The target was the flagellar assembly protein FliH from Rhodopirellula, or possibly one domain of it.

Target sequence: MTMASILKHNAAPNAAPTSNADGTPVAPPDRSKFGPADFPPASRPGISTRVPADQVDQARSNAAGATGDVVGKQPGGVSGLAGFNLNDLAEKGREELRQAREQAAQLLAEAESQAAEMKQAAEARGYEEGVKKASQDIEQKITQLAEAKTKSQLQALQNASTKMHAQYDQWMQQYAEVLTETAIAATERMVRANLNEAPVPASLAEAGYADSPHQQHLLVRWASEALHSTRSAGRLVLAVHPDMLAELGQRFDELLASPDLPEQSCVIPDETLSVGEVVVRQEGGEIRAGLQSQLERLREEML

Starting minibinder: MTESERWMLEVLREQLAALRRIIARYEARLARGEDPEDNRYKIRVHKNRAARTERMIAELLEKIRREQ

Computed backbone of the complex, before any changes:
Amino acid sequence: MTMASILKHNAAPNAAPTSNADGTPVAPPDRSKFGPADFPPASRPGISTRVPADQVDQARSNAAGATGDVVGKQPGGVSGLAGFNLNDLAEKGREELRQAREQAAQLLAEAESQAAEMKQAAEARGYEEGVKKASQDIEQKITQLAEAKTKSQLQALQNASTKMHAQYDQWMQQYAEVLTETAIAATERMVRANLNEAPVPASLAEAGYADSPHQQHLLVRWASEALHSTRSAGRLVLAVHPDMLAELGQRFDELLASPDLPEQSCVIPDETLSVGEVVVRQEGGEIRAGLQSQLERLREEML
Amino acid sequence: MTESERWMLEVLREQLAALRRIIARYEARLARGEDPEDNRYKIRVHKNRAARTERMIAELLEKIRREQ
């Protein structure tokens, strides 16, 4: 039990209410106890100094016998009983004072030792509590940073996924368009080669060429299909490129000689048409046939 | 003259004019020395059609004249 502990512990329980919401009729504890006039240690309430005045006076009476003036004059030349007694009392007084100073020094040394122990214990406890709190704070911070990073990474992943889906859709559409145009161009090139270089293939001529529908020039076939799909009572005019008229004119004449067609139908050249085009014209309108019409239909079907 | 005959006469005249332009084009290509056998053939085919068209026009005009 340290001197500081005695003085502070007895003075106040630390649980004194800071504020009484109950209308503070709980007067703050005895402020006179903390007031300047109420310091109990050495000047403890007269209670601890309530040693009866006689006892204090007795001590003073004994001390009076130990007053320096009396003791000093008597000790030096004591030849009687009183002189001897006075020297003996002065020596006892000095001895008691020396003992009191030694006891006080011991108490101070013990108090300092206890204060040092309490300081070390408080520092150790404070260090342990600080490390524990710091560890908890670090764990919380790590958790918060991890959650923030995870949220950021998930959002980045979602954004990347969205961009990938959009790019895939765009790429698929672009690829489909390129593939369609390539297929159309390849088809046109192959069909034009057939139209220009093989109106009457040499192999068919050598193999006993037959005038069968399977071996008709594509343009004649397309013209035939267009004429078949048309049921007009009026005159029909089949317009073709002049080069095709030179090559296939007799075939077109044969198509128009059919008894299913109006008698006044004829084939005419049209300079504005391409080699692969055929147009069936009537008084009220026209039907376009041939390669470009077929390619456009194919393009629409593929898209 | 009937409406049908008028339309036919317009078609035949337009056809004849087109054939003459086409023949002139092939003749110009032949004069430049382009593919002479092919151009001669094309000229012949279109001249034959032009002659047929001229006959058809003449026949139609004679028919219209009789209807007066």

All structures and binding effects here are computed predictions, and none was measured.

Round 1 made Gln15Leu + Lys42His, which in silico lowered affinity sharply. On the binder's first helix, Gln15 had hydrogen bonded to the backbone of target Val267 and rested against Ile268. On its second, Lys42 had formed a salt bridge with target Asp243. The variant could not be placed reliably, and neither substitution could be blamed individually.

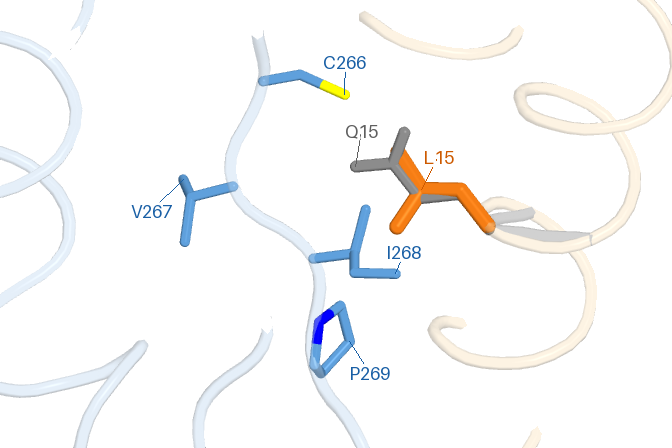
Gln15Leu overlaid on the earlier pose near target Val267 and Ile268, with the old side chain gray, the new one orange and target residues blue. Each close-up shows one of several predicted models, with close polar atoms joined by dashes; the text counts only contacts that most of the models share.

In round 2, the Arg49Asn variant seemed, by prediction, to bind far less strongly than the parent sequence (the best design so far). Arg49, on the second helix, had lain against target Leu245 and Gly249, hydrogen bonded to the Gly249 backbone and paired with Asp253. The variant's pose was uncertain, but short, neutral asparagine probably lacked the reach and charge for this job.

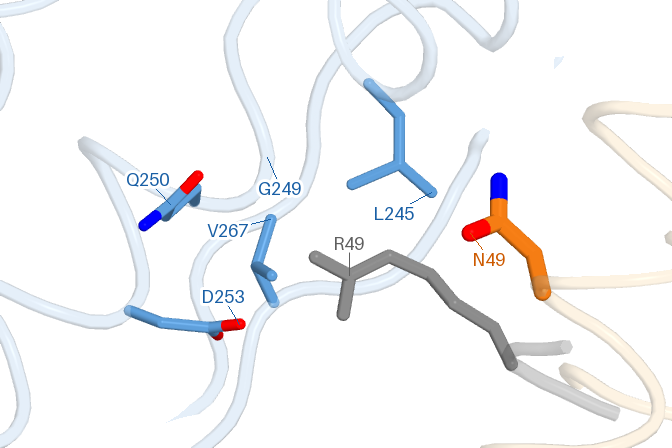
Arg49Asn with target Leu245, Gly249 and Asp253.

Round 3 tried Lys42Gln + Arg52Lys, and modelled binding dropped. These second-helix residues had formed salt bridges with target Asp243 and Asp253, respectively. Glutamine removed one positive charge and lysine shortened the reach of the other, but no dependable pose emerged to show which mattered.

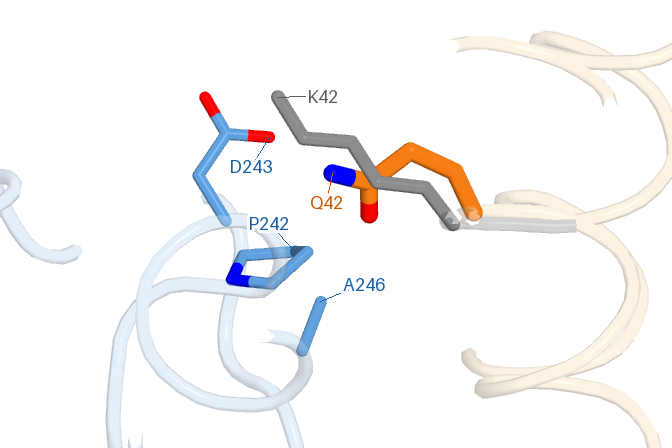
Lys42Gln with target Pro242, Asp243 and Ala246.

In round 4, Lys42Asn alone lowered computed affinity. The binding geometry was again unresolved, but asparagine could not supply a salt bridge to target Asp243. That pairing probably mattered in this parent sequence.

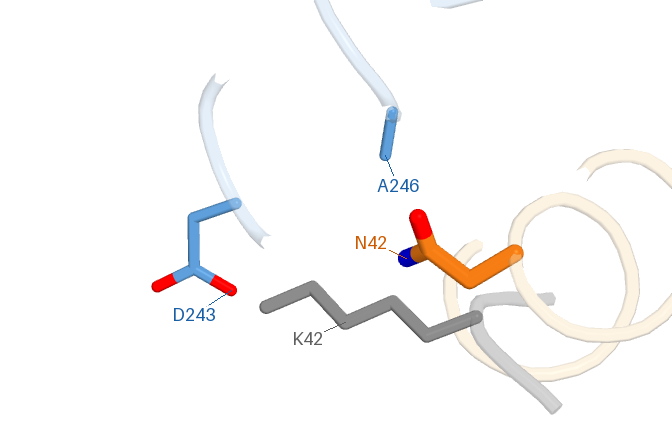
Lys42Asn with target Asp243 and Ala246.

Round 5's His46Asn variant was predicted to bind much more weakly than the parent sequence. His46, on the second helix, had hydrogen bonded to the backbone of target Pro242 and leaned on Ala246. No trustworthy pose was found. Since asparagine can also donate hydrogen bonds, the missing ingredient may have been the ring's bulk and flat shape.

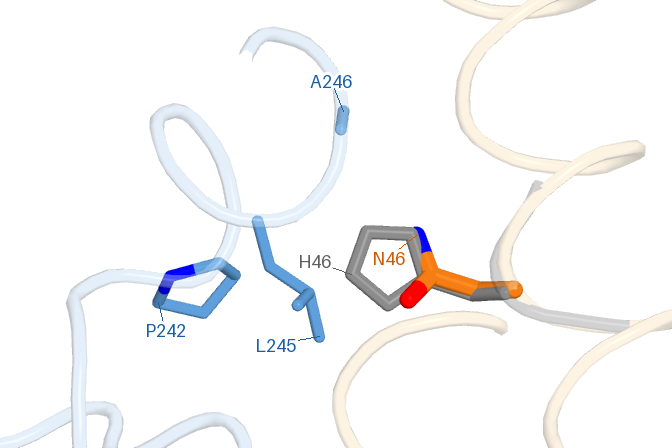
His46Asn overlaid on the earlier pose near target Pro242, Leu245 and Ala246.

Round 6 tried Arg52Glu, and binding held steady in the model. A salt bridge with target Asp253 gave way to two negative charges close together, so the contacts did not explain the outcome. Perhaps Arg49 was the more important binder partner for that aspartate. The parent sequence kept Arg52.

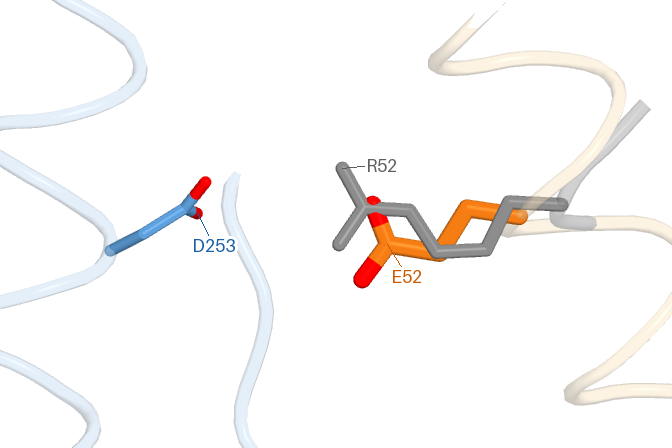
Arg52Glu with target Asp253.

In round 7, Leu19Val + His46Val reduced affinity in silico. Leu19, on the first helix, had sat against target Pro269, while His46 had met Pro242 and Ala246. The variant did not settle into a reliable pose. Valine is shorter than either residue and less suited to helices, though the two effects could not be separated.

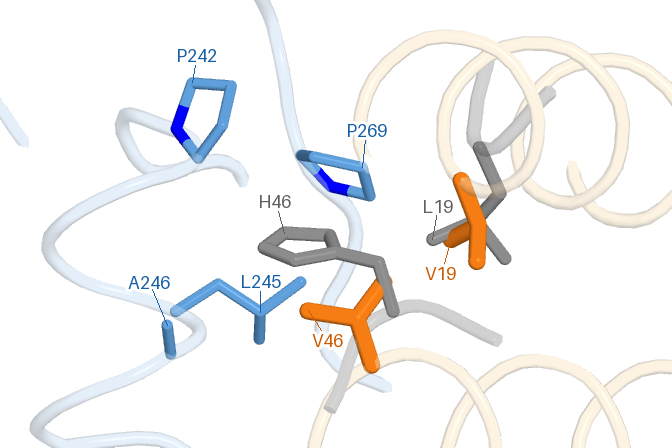
Leu19Val + His46Val with target Pro242, Ala246 and Pro269.

Round 8's Ser4Glu variant appeared in the model to bind more strongly than the parent sequence. Near the start of the first helix, Ser4 had hydrogen bonded to the target's loop residue Arg235. Glu4 formed a salt bridge with that arginine, packed against it and hydrogen bonded to its backbone. The charge pairing probably outweighed binder Trp7's lost contact with Arg235. This variant became the parent sequence.

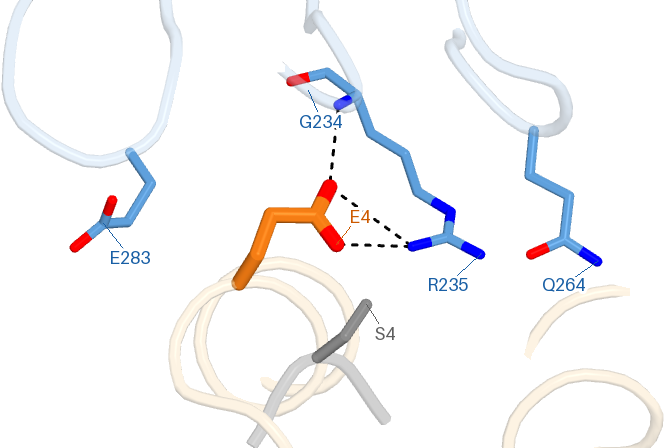
Ser4Glu with target Gly234, Arg235 and Glu283.

Round 9 tried His46Phe, and predicted binding rose. His46 had touched target Pro242 and hydrogen bonded to its backbone. Phe46 gave up that bond but spread across Pro242, Leu245 and Ala246, suggesting that this nonpolar patch on a target helix suited a large hydrophobic ring. The gain came even though binder Tyr41 lost its hydrogen bond to the backbone of target Ala246, and binder Val45 lost its packing there. Phe46 was carried forward.

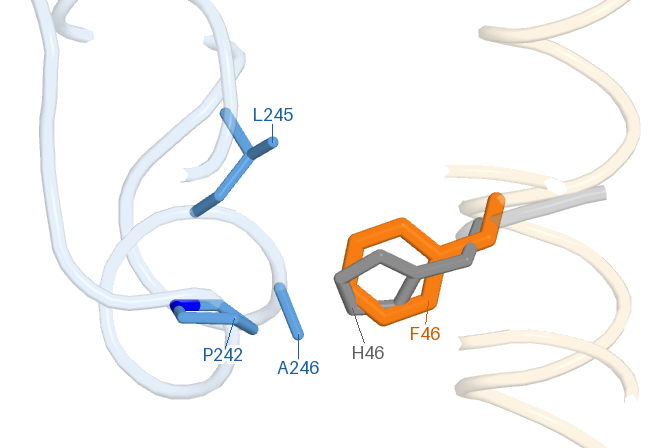
His46Phe with target Pro242, Leu245 and Ala246.

In round 10, Glu4Tyr cut computed affinity steeply. Glu4 had nestled against target Gly234 and Arg235, holding the latter by both side chain and backbone. The variant's placement was uncertain, but a bulky, uncharged ring would forfeit the salt bridge and might crowd the loop.

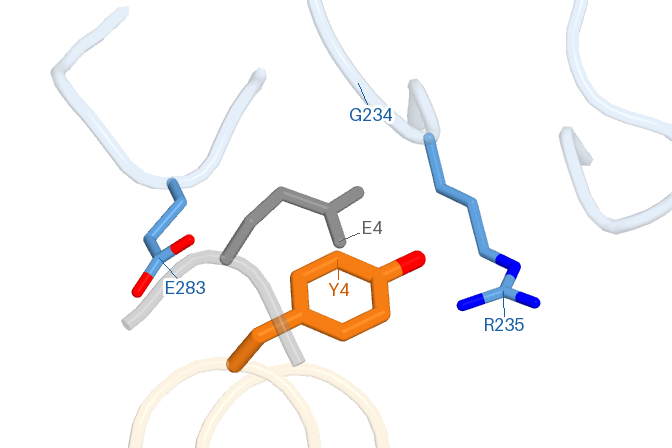
Glu4Tyr with target Gly234, Arg235 and Glu283.

Round 11's Glu4Ser + Arg49Asn variant was expected to bind far less strongly than the parent sequence. It removed the charges that had paired with target Arg235 and Asp253, and yielded no convincing pose. Both substitutions may have contributed: serine had been inferior to glutamate in round 8, and Arg49Asn alone had been very damaging in round 2.

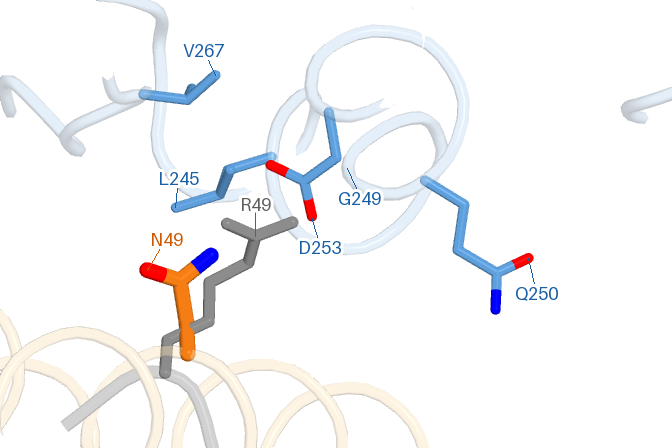
Arg49Asn with target Leu245, Gly249 and Asp253.

Round 12 tried Glu3Pro, and modelled binding stayed level. Both the old and new residues only grazed target Glu283. Proline is often tolerated in a helix's first turn, which may explain why it cost nothing apparent. The parent sequence was unchanged.

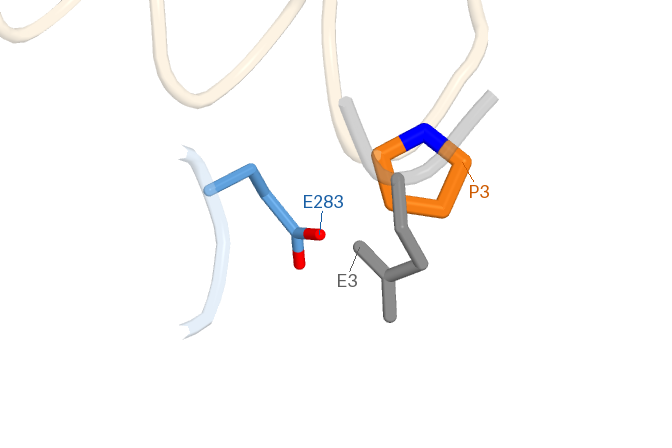
Glu3Pro with target Glu283.

In round 13, Gln15Ser + Leu19His raised affinity in silico. Gln15 had hydrogen bonded to the backbone of target Val267 and touched Ile268 and Pro269, whereas Ser15 kept only the Ile268 contact. His19 lay against target Pro269, as leucine had. Elsewhere, binder Phe46 now reached Pro269, while Arg49 lost its packing and hydrogen bond with target Gly249. The helices may have settled differently against the target strand, but the contacts did not clearly explain the gain, and neither substitution was tested alone. Both joined the parent sequence.

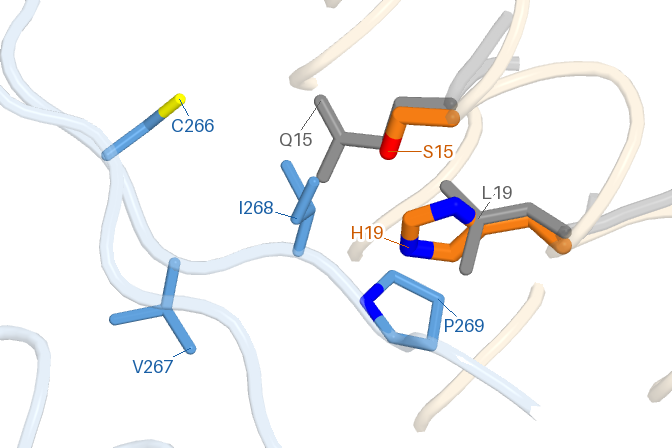
Gln15Ser + Leu19His with target Val267, Ile268 and Pro269.

Round 14's Tyr41Trp variant seemed to bind about as strongly as the parent sequence, according to the model. Tyr41, on the second helix, had only brushed target Ala246, and the larger tryptophan packed against it. That contact was perhaps too peripheral to matter, and Tyr41 stayed.

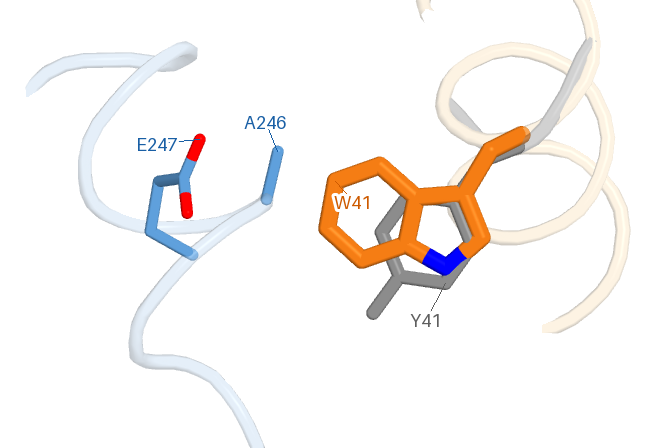
Tyr41Trp with target Ala246 and Glu247.

Round 15 tried Tyr41Met + Lys42His, and predicted binding held steady. Met41 made no lasting target contact, His42 only skimmed target Ala246 where Lys42 had packed, and binder Phe46 lost touch with target Pro269. In this parent sequence Lys42 no longer formed its salt bridge with target Asp243, which may explain why replacing it was now tolerated. Neither substitution was kept.

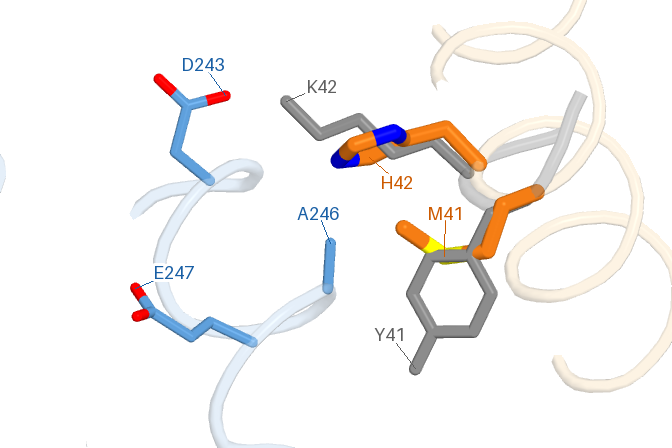
Tyr41Met + Lys42His with target Asp243, Ala246 and Glu247.

In round 16, Leu60Ala left computed affinity essentially unaltered. Leu60, late in the second helix, had made only glancing contact with target Arg235 and Gln264, and alanine made none that persisted. Binder Lys63 also no longer sat near the like-charged Arg235. This edge of the interface apparently contributed little, and the parent sequence stood.

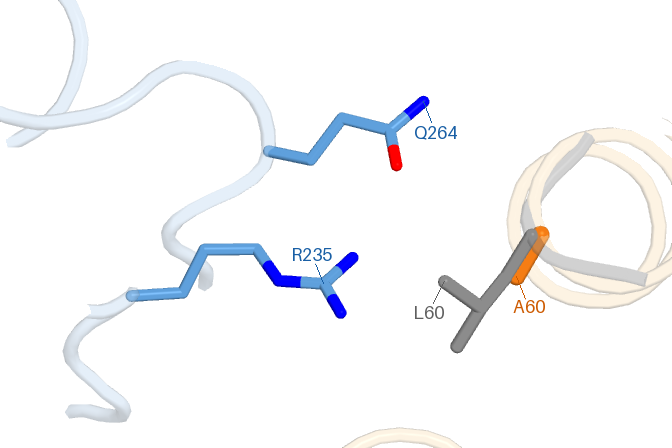
Leu60Ala with target Arg235 and Gln264.

Round 17's Glu4Asp variant was predicted to bind about as strongly as the parent sequence. Aspartate kept the salt bridge and backbone hydrogen bond with target Arg235, but lost glutamate's packing against Gly234, Arg235 and Glu283. Binder Trp7 regained contact with Arg235, while binder Glu59 lost a hydrogen bond to target Gln264. Charge therefore seemed to matter more here than length. Glu4 was retained.

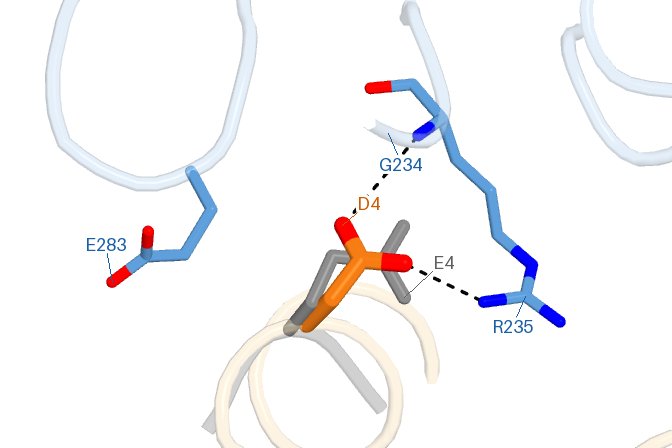
Glu4Asp with target Gly234, Arg235 and Glu283.

The best design came from round 13 and carried Ser4Glu + Gln15Ser + Leu19His + His46Phe. It had a confidently modelled interface and was predicted to bind far better than the starting design.

Final sequence: MTEEERWMLEVLRESLAAHRRIIARYEARLARGEDPEDNRYKIRVFKNRAARTERMIAELLEKIRREQ

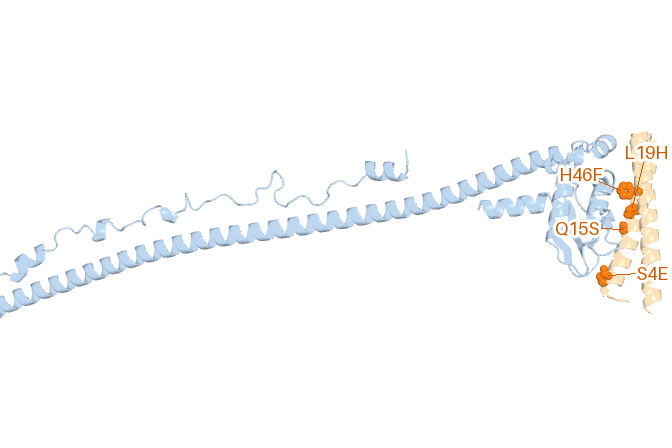
The final complex, with the target pale blue, the binder pale orange and side chains that differ from the start as orange spheres.

For this target, the predictions favored an acidic residue at binder position 4 facing Arg235, a large hydrophobic ring at 46 covering Pro242, Leu245 and Ala246, and arginine at 49 reaching across Leu245 to Asp253. Serine at 15 and histidine at 19 were favored as a pair beside target Ile268 and Pro269.

Several other binder contacts were modelled but never varied. Trp7, Met8, Val11 and Ile22 lined a largely nonpolar target surface including Val237, Ile268 and Pro269. Binder Arg21 and Arg25 paired with target Glu271, and binder Tyr26 hydrogen bonded to target Asp243.

The predictions argued against binder tyrosine at 4, asparagine at 46 or 49, and valines at 19 and 46 together. They also discouraged replacing Lys42 while it paired with target Asp243. Binder positions 3, 41, 52 and 60 each accepted a single substitution with no clear predicted gain or loss.